The target is a DUF2171 domain-containing protein from a Deltaproteobacteria bacterium.

Target sequence: MDNQDRPAPPAASAPADQFYRGRIVRLSSGRQSGVVQSYSTGREIPFAFAHVVVLGDKRRFDDLHIATEVAYDVSWTSSGLRISVMKILN

Starting nanobody, numbered sequentially along the chain: QVQLQESGGGLVQPGGSLRLSCAASGSITSINNAGWYRQAPGKQREPVAISGSRGRTDYAEPVKGRFTISRDNAQNKVYLQMNSLKPEDTAVYYCWLFAGGYDPPSWGQGTQVTVSS

All structures and binding changes described here are computational predictions, not laboratory measurements.

## Mutant 1: D58W and D103P

In the starting binder, our first reference, Asp58 in CDR2 forms a salt bridge with target Lys87. Asp103 in CDR3 hydrogen bonds to target His51 and rests against Thr77. The mutant underperforms in silico and is set aside. Trp58 lies against target Phe19 and Leu55, and Pro103 still touches His51, but neither keeps its predecessor's polar interaction. The pose shifts, and hydrogen bonds to the target backbone at Val54 and Val74 disappear. The added hydrophobic contact apparently cannot offset these losses.

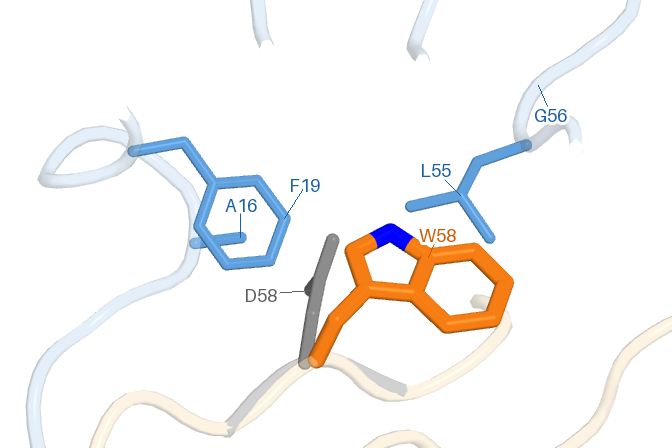
D58W near target Phe19 and Leu55, with the old binder laid onto the new pose, the old side chain gray, the new one orange and target residues blue. Only one of the repeated predictions is pictured each time, with dashes for its possible hydrogen bonds; some don't hold up in repeat predictions, and the text doesn't count them.

## Mutant 2: G100S and D103S

Both substitutions fall in CDR3, where Gly100 grazes target Trp76 and Asp103 contacts His51 and Thr77. This mutant outperforms the starting design in silico and becomes the reference. Ser100 remains peripheral, Ser103 preserves the His51 hydrogen bond and Thr77 contact, and binder Arg56 gains a hydrogen bond to target Tyr20. A neutral hydroxyl may serve His51 with less cost in shedding water than a carboxylate, although neither serine can be credited alone.

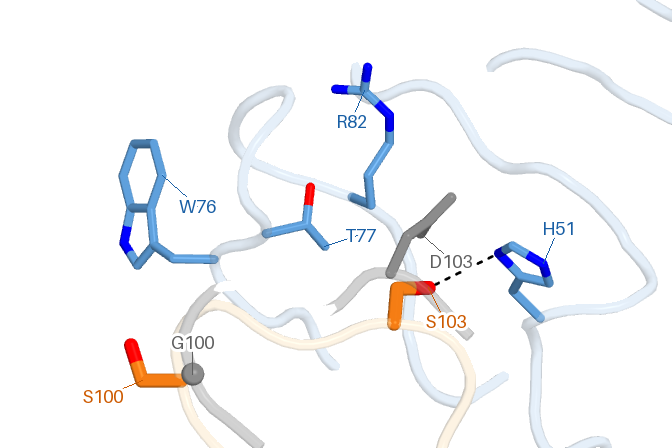
G100S and D103S with target His51, Trp76 and Thr77.

## Mutant 3: R56N and F98L

Arg56 in CDR2 lies along target Gln18, Phe19 and Tyr20, hydrogen bonding to the Gln18 backbone and Tyr20. Phe98 in CDR3 covers target Val53, Ser75 and Ser84. Replacing both is expected to reduce affinity sharply, so the reference stands. Asn56 loses both hydrogen bonds, Leu98 retains only Ser84, and binder Asn32 and Asn33 each lose a hydrogen bond. Leucine may be too small to replace the ring, but this pair alone cannot locate the fault.

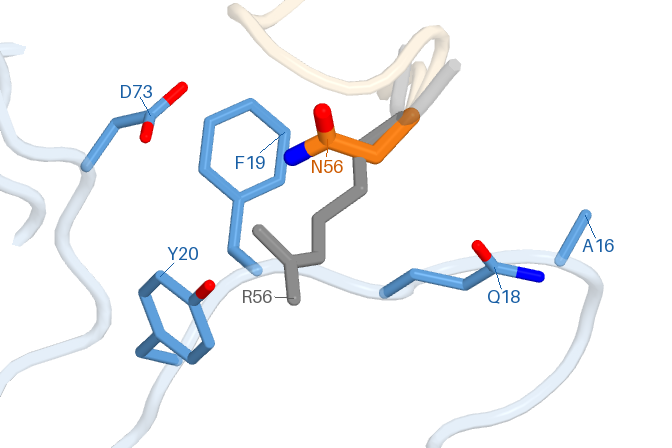
R56N beside target Gln18, Phe19 and Tyr20.

## Mutant 4: I50F and R56G

Ile50 in CDR2 sits on a hydrophobic patch formed by target Phe19, Leu55 and Val85, while Arg56 spans Gln18 to Tyr20. The pair is expected to enhance affinity, and both substitutions join the two serines in the new reference. Phe50 keeps the whole patch and also reaches Asp73, whereas Gly56 only brushes Gln18. The larger ring plausibly fills the patch better, and the arginine's many contacts appear dispensable.

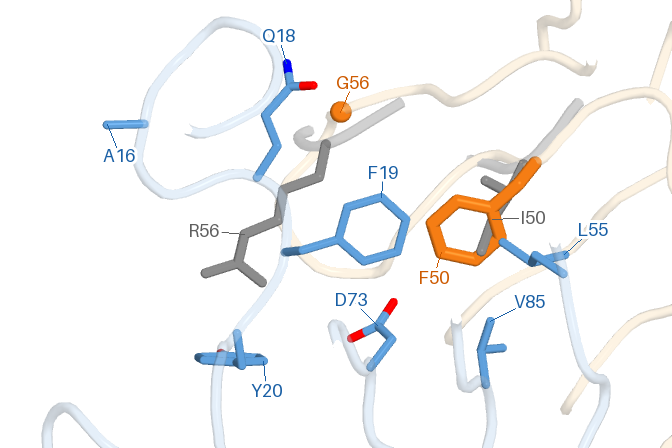
I50F and R56G with target Gln18, Phe19, Leu55, Asp73 and Val85.

## Mutant 5: G56K and D58I

Gly56 makes only slight contact with target Gln18, while Asp58 pairs with Lys87 and now also touches Phe19. In silico, the mutant underperforms by a wide margin and is dropped. Lys56 adds contacts with Gln18 and Phe19 and a hydrogen bond to the Asp17 backbone. Ile58 keeps Phe19 but has no charge to offer Lys87, making the lost salt bridge the likelier cause.

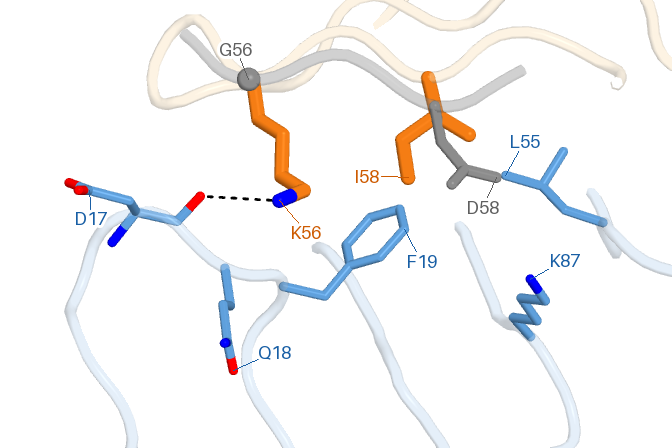
G56K and D58I near target Asp17, Gln18, Phe19 and Lys87.

## Mutant 6: R54A and G56L

In CDR2, Arg54 leans on target Gln18 and Tyr20, and Gly56 skims Gln18. Expected affinity is about the same, and the reference is kept. Ala54 just reaches target Ala16, while Leu56 runs along Asp17 to Phe19 and makes a backbone-to-backbone hydrogen bond with Ala16. Either the changes cancel or contacts with this stretch of the target matter little.

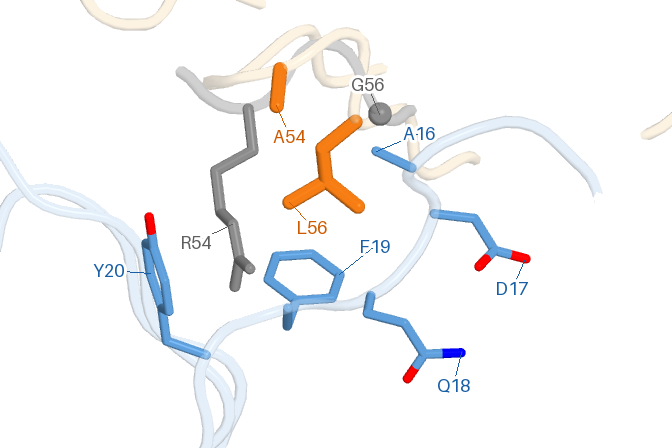
R54A and G56L along target Ala16 to Tyr20.

## Mutant 7: G52L and A99G

Gly52 in CDR2 lightly touches target Asp73, and Ala99 in CDR3 does the same with Ser75 and Trp76. A large reduction in affinity is expected, and neither substitution is kept. Gly99 stays marginal. Leu52 contacts target Gln18, Phe19 and Asp73, but binder Phe50 loses the latter two. The leucine probably crowds the ring out of place, though added flexibility at position 99 could contribute.

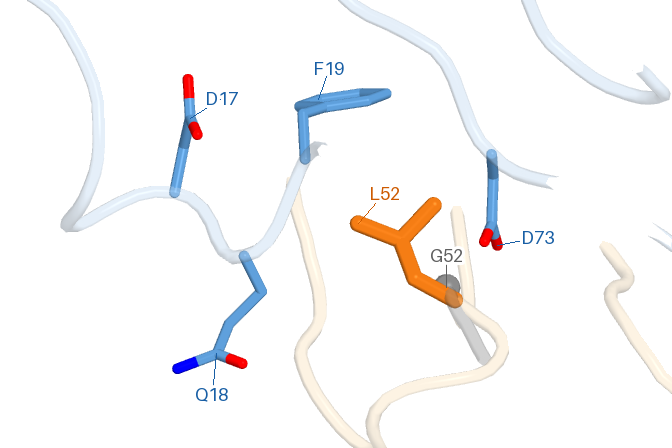
G52L among target Gln18, Phe19 and Asp73.

## Mutant 8: F50L and F98R

Phe50 covers target Phe19, Leu55, Asp73 and Val85, and Phe98 covers Val53, Ser75, Ser84 and now Val85. The mutant strongly underperforms in silico and is discarded. Leu50 no longer reaches Asp73. Arg98 hydrogen bonds to the backbone of His51 and Ser84 but abandons both valines, and binder Trp96 also loses Val85. New polar bonds seem a poor exchange for covering this nonpolar surface.

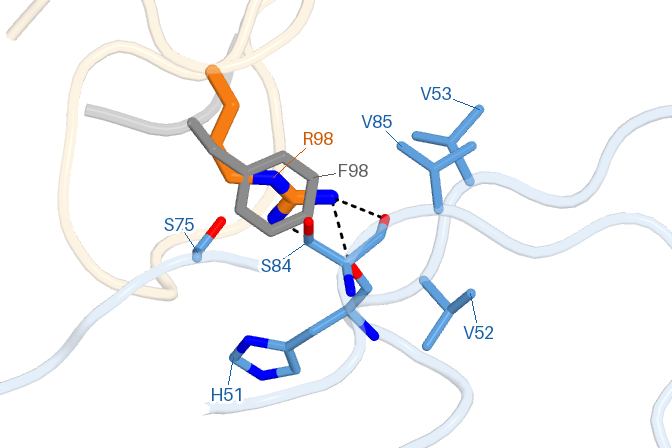
F98R with target His51, Val53, Ser84 and Val85.

## Mutant 9: S53H and F98L

Ser53 in CDR2 holds target Asp73 through both its backbone and its hydroxyl, while Phe98 sits over Val53, Ser75, Ser84 and Val85. Affinity is expected to be greatly reduced, leaving the reference in place. His53 bonds to Asp73 through its side chain only, and Leu98 hardly reaches Ser84 and Val85. As in mutant 3, binder Asn32 and Asn33 lose hydrogen bonds, suggesting that the Phe98 ring helps keep CDR1 seated.

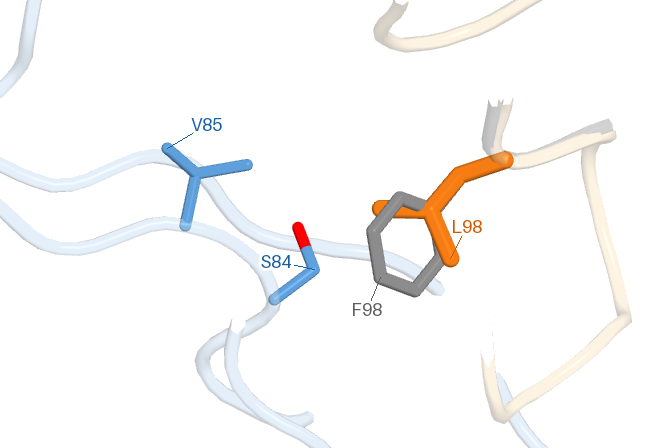
F98L near target Ser84 and Val85, with the old binder laid onto the new pose.

## Mutant 10: D58A and G101L

Asp58 contacts target Lys87 and Phe19, and Gly101 in CDR3 makes a backbone-to-backbone hydrogen bond with Trp76. This combination underperforms heavily in silico and is not carried forward. Leu101 preserves the backbone bond and Ala58 still touches Phe19, so the visible loss is the salt bridge. That echoes mutant 5, although replacing a glycine might also strain CDR3.

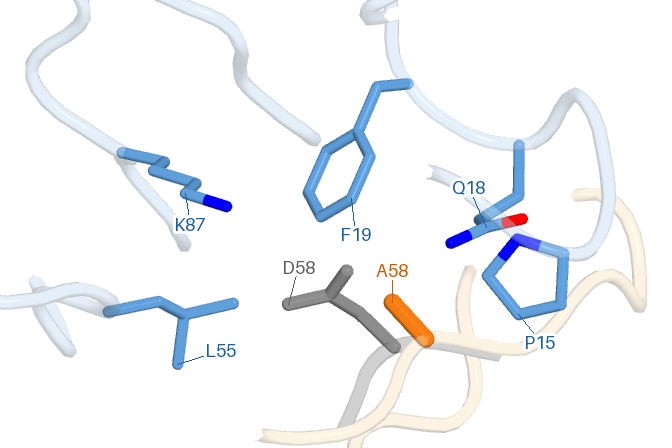
D58A with target Phe19, Leu55 and Lys87.

## Mutant 11: G56N and S103T

Gly56 sits at the edge of target Gln18, and Ser103 hydrogen bonds to His51 and touches Thr77. The mutant matches the reference in silico without replacing it. Asn56 gains a hydrogen bond to the Gln18 backbone, and Thr103 repeats the serine's contacts, as a similar hydroxyl side chain might. Since Asn56 is tolerated here, F98L becomes the stronger suspect in mutant 3.

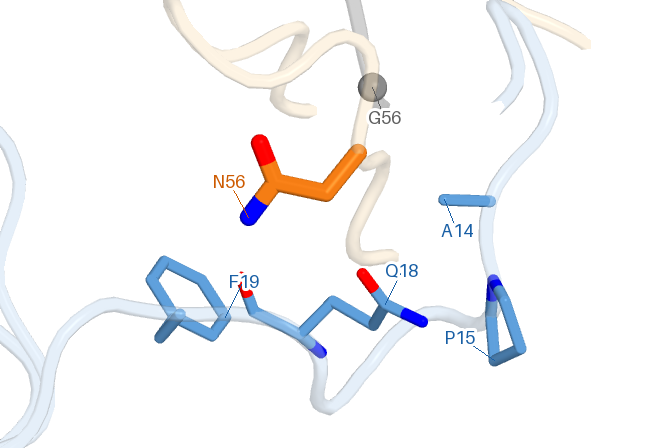
G56N beside target Gln18 and Phe19.

## Mutant 12: G56R and F98K

Gly56 has only its faint contact with target Gln18, whereas Phe98 spans Val53, Ser75, Ser84 and Val85. The substitutions are expected to reduce affinity greatly and are rejected. Arg56 recovers contacts with Gln18 and Tyr20. Lys98 hydrogen bonds to the His51 backbone and touches Ser84 but leaves the valines. Earlier references carried Arg56, so exchanging the aromatic ring for a flexible, charged chain is the more probable cause.

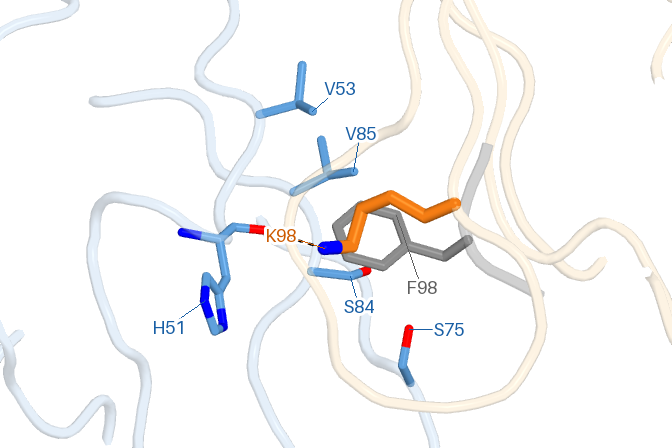
F98K with target His51, Val53, Ser84 and Val85.

## Mutant 13: S53K and Y102W

Ser53 makes its backbone and side-chain hydrogen bonds to target Asp73, and Tyr102 in CDR3 grazes Trp76 and Thr77. The reference stays, as this mutant underperforms in silico. Trp102 remains peripheral. Lys53 forms a salt bridge with Asp73 and bonds to the Val74 backbone, but binder Asn33 loses its own Val74 bond and Asn32 lets go of Ser75. His53 came with the same losses, so larger residues here may disrupt the polar network even when their charge suits Asp73.

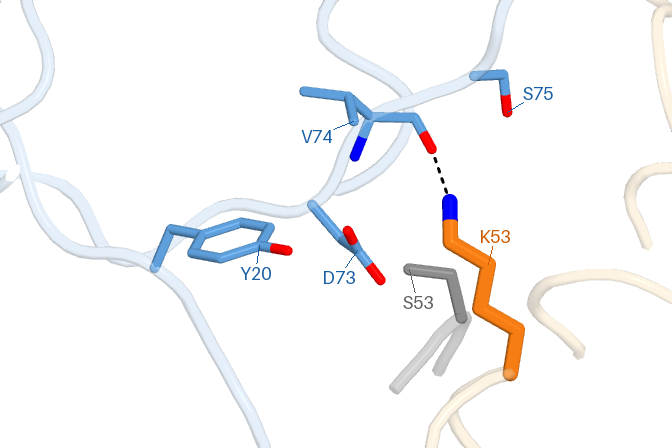
S53K near target Asp73, Val74 and Ser75.

## Mutant 14: N33L and D58E

Asn33 in CDR1 hydrogen bonds to target Asp73, Ser84 and the Val74 backbone, and touches Val85. Asp58 contacts Lys87 and Phe19. Reduced affinity is expected, so the pair is left behind. Leu33 occupies a similar space but cannot make the amide's hydrogen bonds. Glu58 lies against Gln18 and Phe19 without engaging Lys87, suggesting that the salt bridge needs the right length as well as the right charge. Either loss could explain the result.

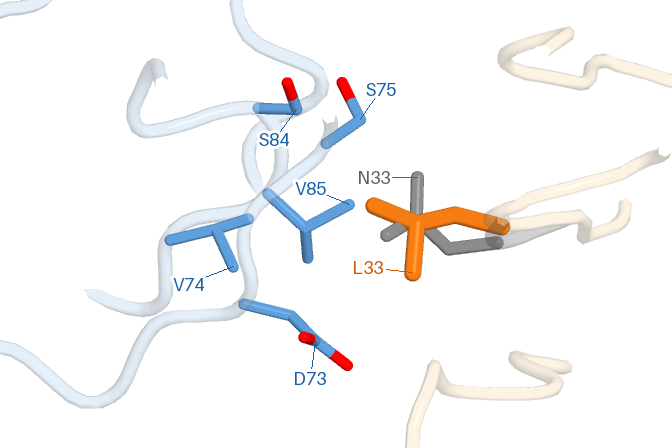
N33L with target Asp73, Val74, Ser84 and Val85.

## Mutant 15: N32H and F50I

Asn32 in CDR1 touches and hydrogen bonds to target Ser75, while Phe50 covers Phe19, Leu55, Asp73 and Val85. The mutant underperforms the reference in silico and is not adopted. His32 keeps the Ser75 contact without the hydrogen bond. Ile50, the original residue, falls short of Asp73, and binder Asp58 loses Phe19. This fits a benefit from Phe50 in mutant 4, though the histidine may share responsibility.

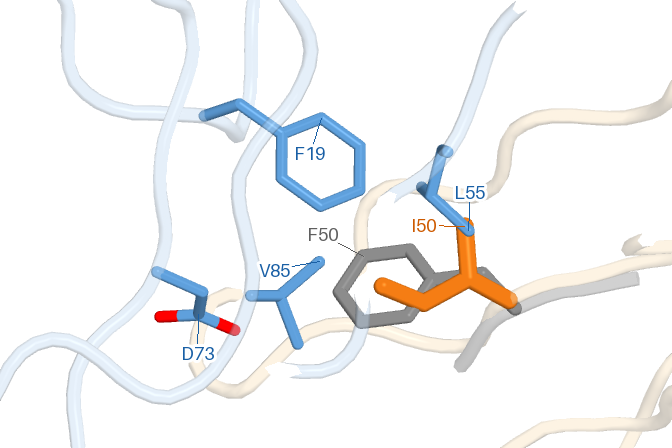
F50I against target Phe19, Leu55, Asp73 and Val85.

## Mutant 16: N32F and R54K

Asn32 bonds to target Ser75, and Arg54 rests along Gln18 and Tyr20. Little change in affinity is expected, and the reference remains. Phe32 trades the hydrogen bond for contact with Ser75 and Trp76. Lys54 touches Phe19 and Tyr20 and bonds to the backbone of Asp17 and Phe19. Both binder positions appear able to accommodate different arrangements.

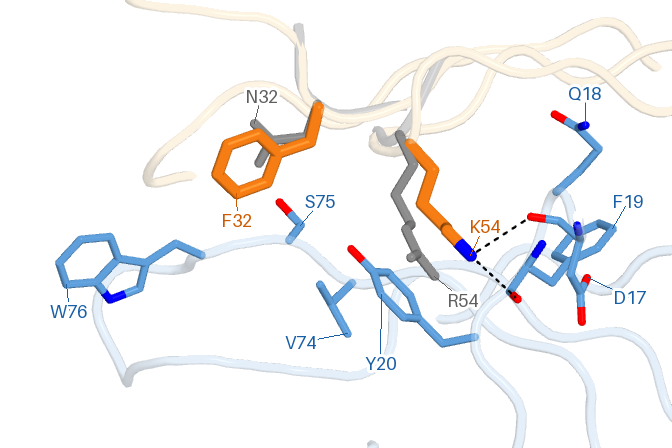
N32F and R54K with target Asp17, Phe19, Tyr20, Ser75 and Trp76.

## Mutant 17: N32R and G56N

Asn32 makes its hydrogen bond to target Ser75, and Gly56 brushes Gln18. In silico the mutant performs on a par with the reference, which is retained. Arg32 touches Ser75 without bonding to it, and Asn56 rests against Gln18. Asn56 also appeared in the neutral mutant 11, so the Ser75 hydrogen bond looks dispensable, pointing further toward F50I as the cost in mutant 15.

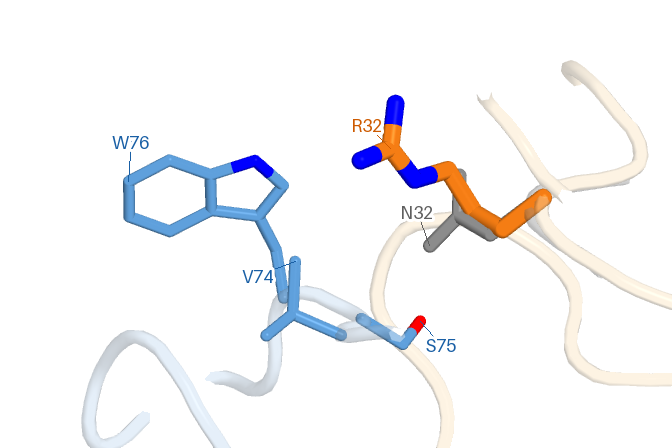
N32R near target Val74, Ser75 and Trp76.

## Mutant 18: T57I and F98T

Thr57 in CDR2 has no consistent contact with the target, while Phe98 covers Val53, Ser75, Ser84 and Val85. The mutant is expected to reduce affinity substantially and is set aside. Ile57 just reaches target Ala16. Thr98 only skims the two serines, and binder Asn33 and Phe50 each lose an interaction with Asp73. A small side chain at 98 probably leaves a gap that unsettles the surrounding interface.

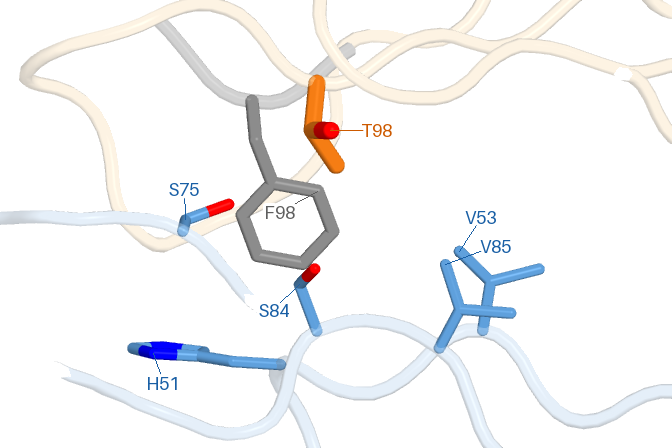
F98T with target Val53, Ser75, Ser84 and Val85.

## What the predictions favor

The best design is mutant 4, carrying I50F, R56G, G100S and D103S. It far outperforms the starting nanobody in silico, and its interface is predicted with confidence.

Final sequence: QVQLQESGGGLVQPGGSLRLSCAASGSITSINNAGWYRQAPGKQREPVAFSGSRGGTDYAEPVKGRFTISRDNAQNKVYLQMNSLKPEDTAVYYCWLFASGYSPPSWGQGTQVTVSS

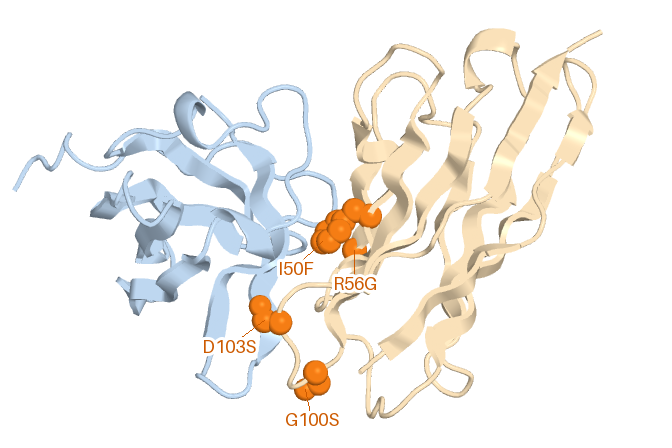
The final complex, with the target pale blue, the binder pale orange and side chains that differ from the start shown as orange spheres.

The predictions favor phenylalanine at binder positions 50 and 98, over the target's nonpolar Phe19, Val53, Leu55 and Val85. Every mutant replacing Phe98 underperforms severely in silico, whether the replacement is aliphatic, polar or charged. Binder Tyr37, Pro47, Trp96 and Pro105 also cover this surface, though none was varied.

Around it, short polar side chains are favored: Asp58 for target Lys87, Asn33 and Ser53 for Asp73 and its neighbors, and serine or threonine at 103 for His51. Binder positions 32, 54 and 56 tolerate varied chemistry, and extra contacts with target Ala16 to Tyr20 bring no evident gain.

Because substitutions came in pairs, these preferences are inferences. They argue against removing either phenylalanine, breaking the Lys87 salt bridge, making position 33 nonpolar, or adding bulk at 52 and 53, where new contacts tend to displace existing ones.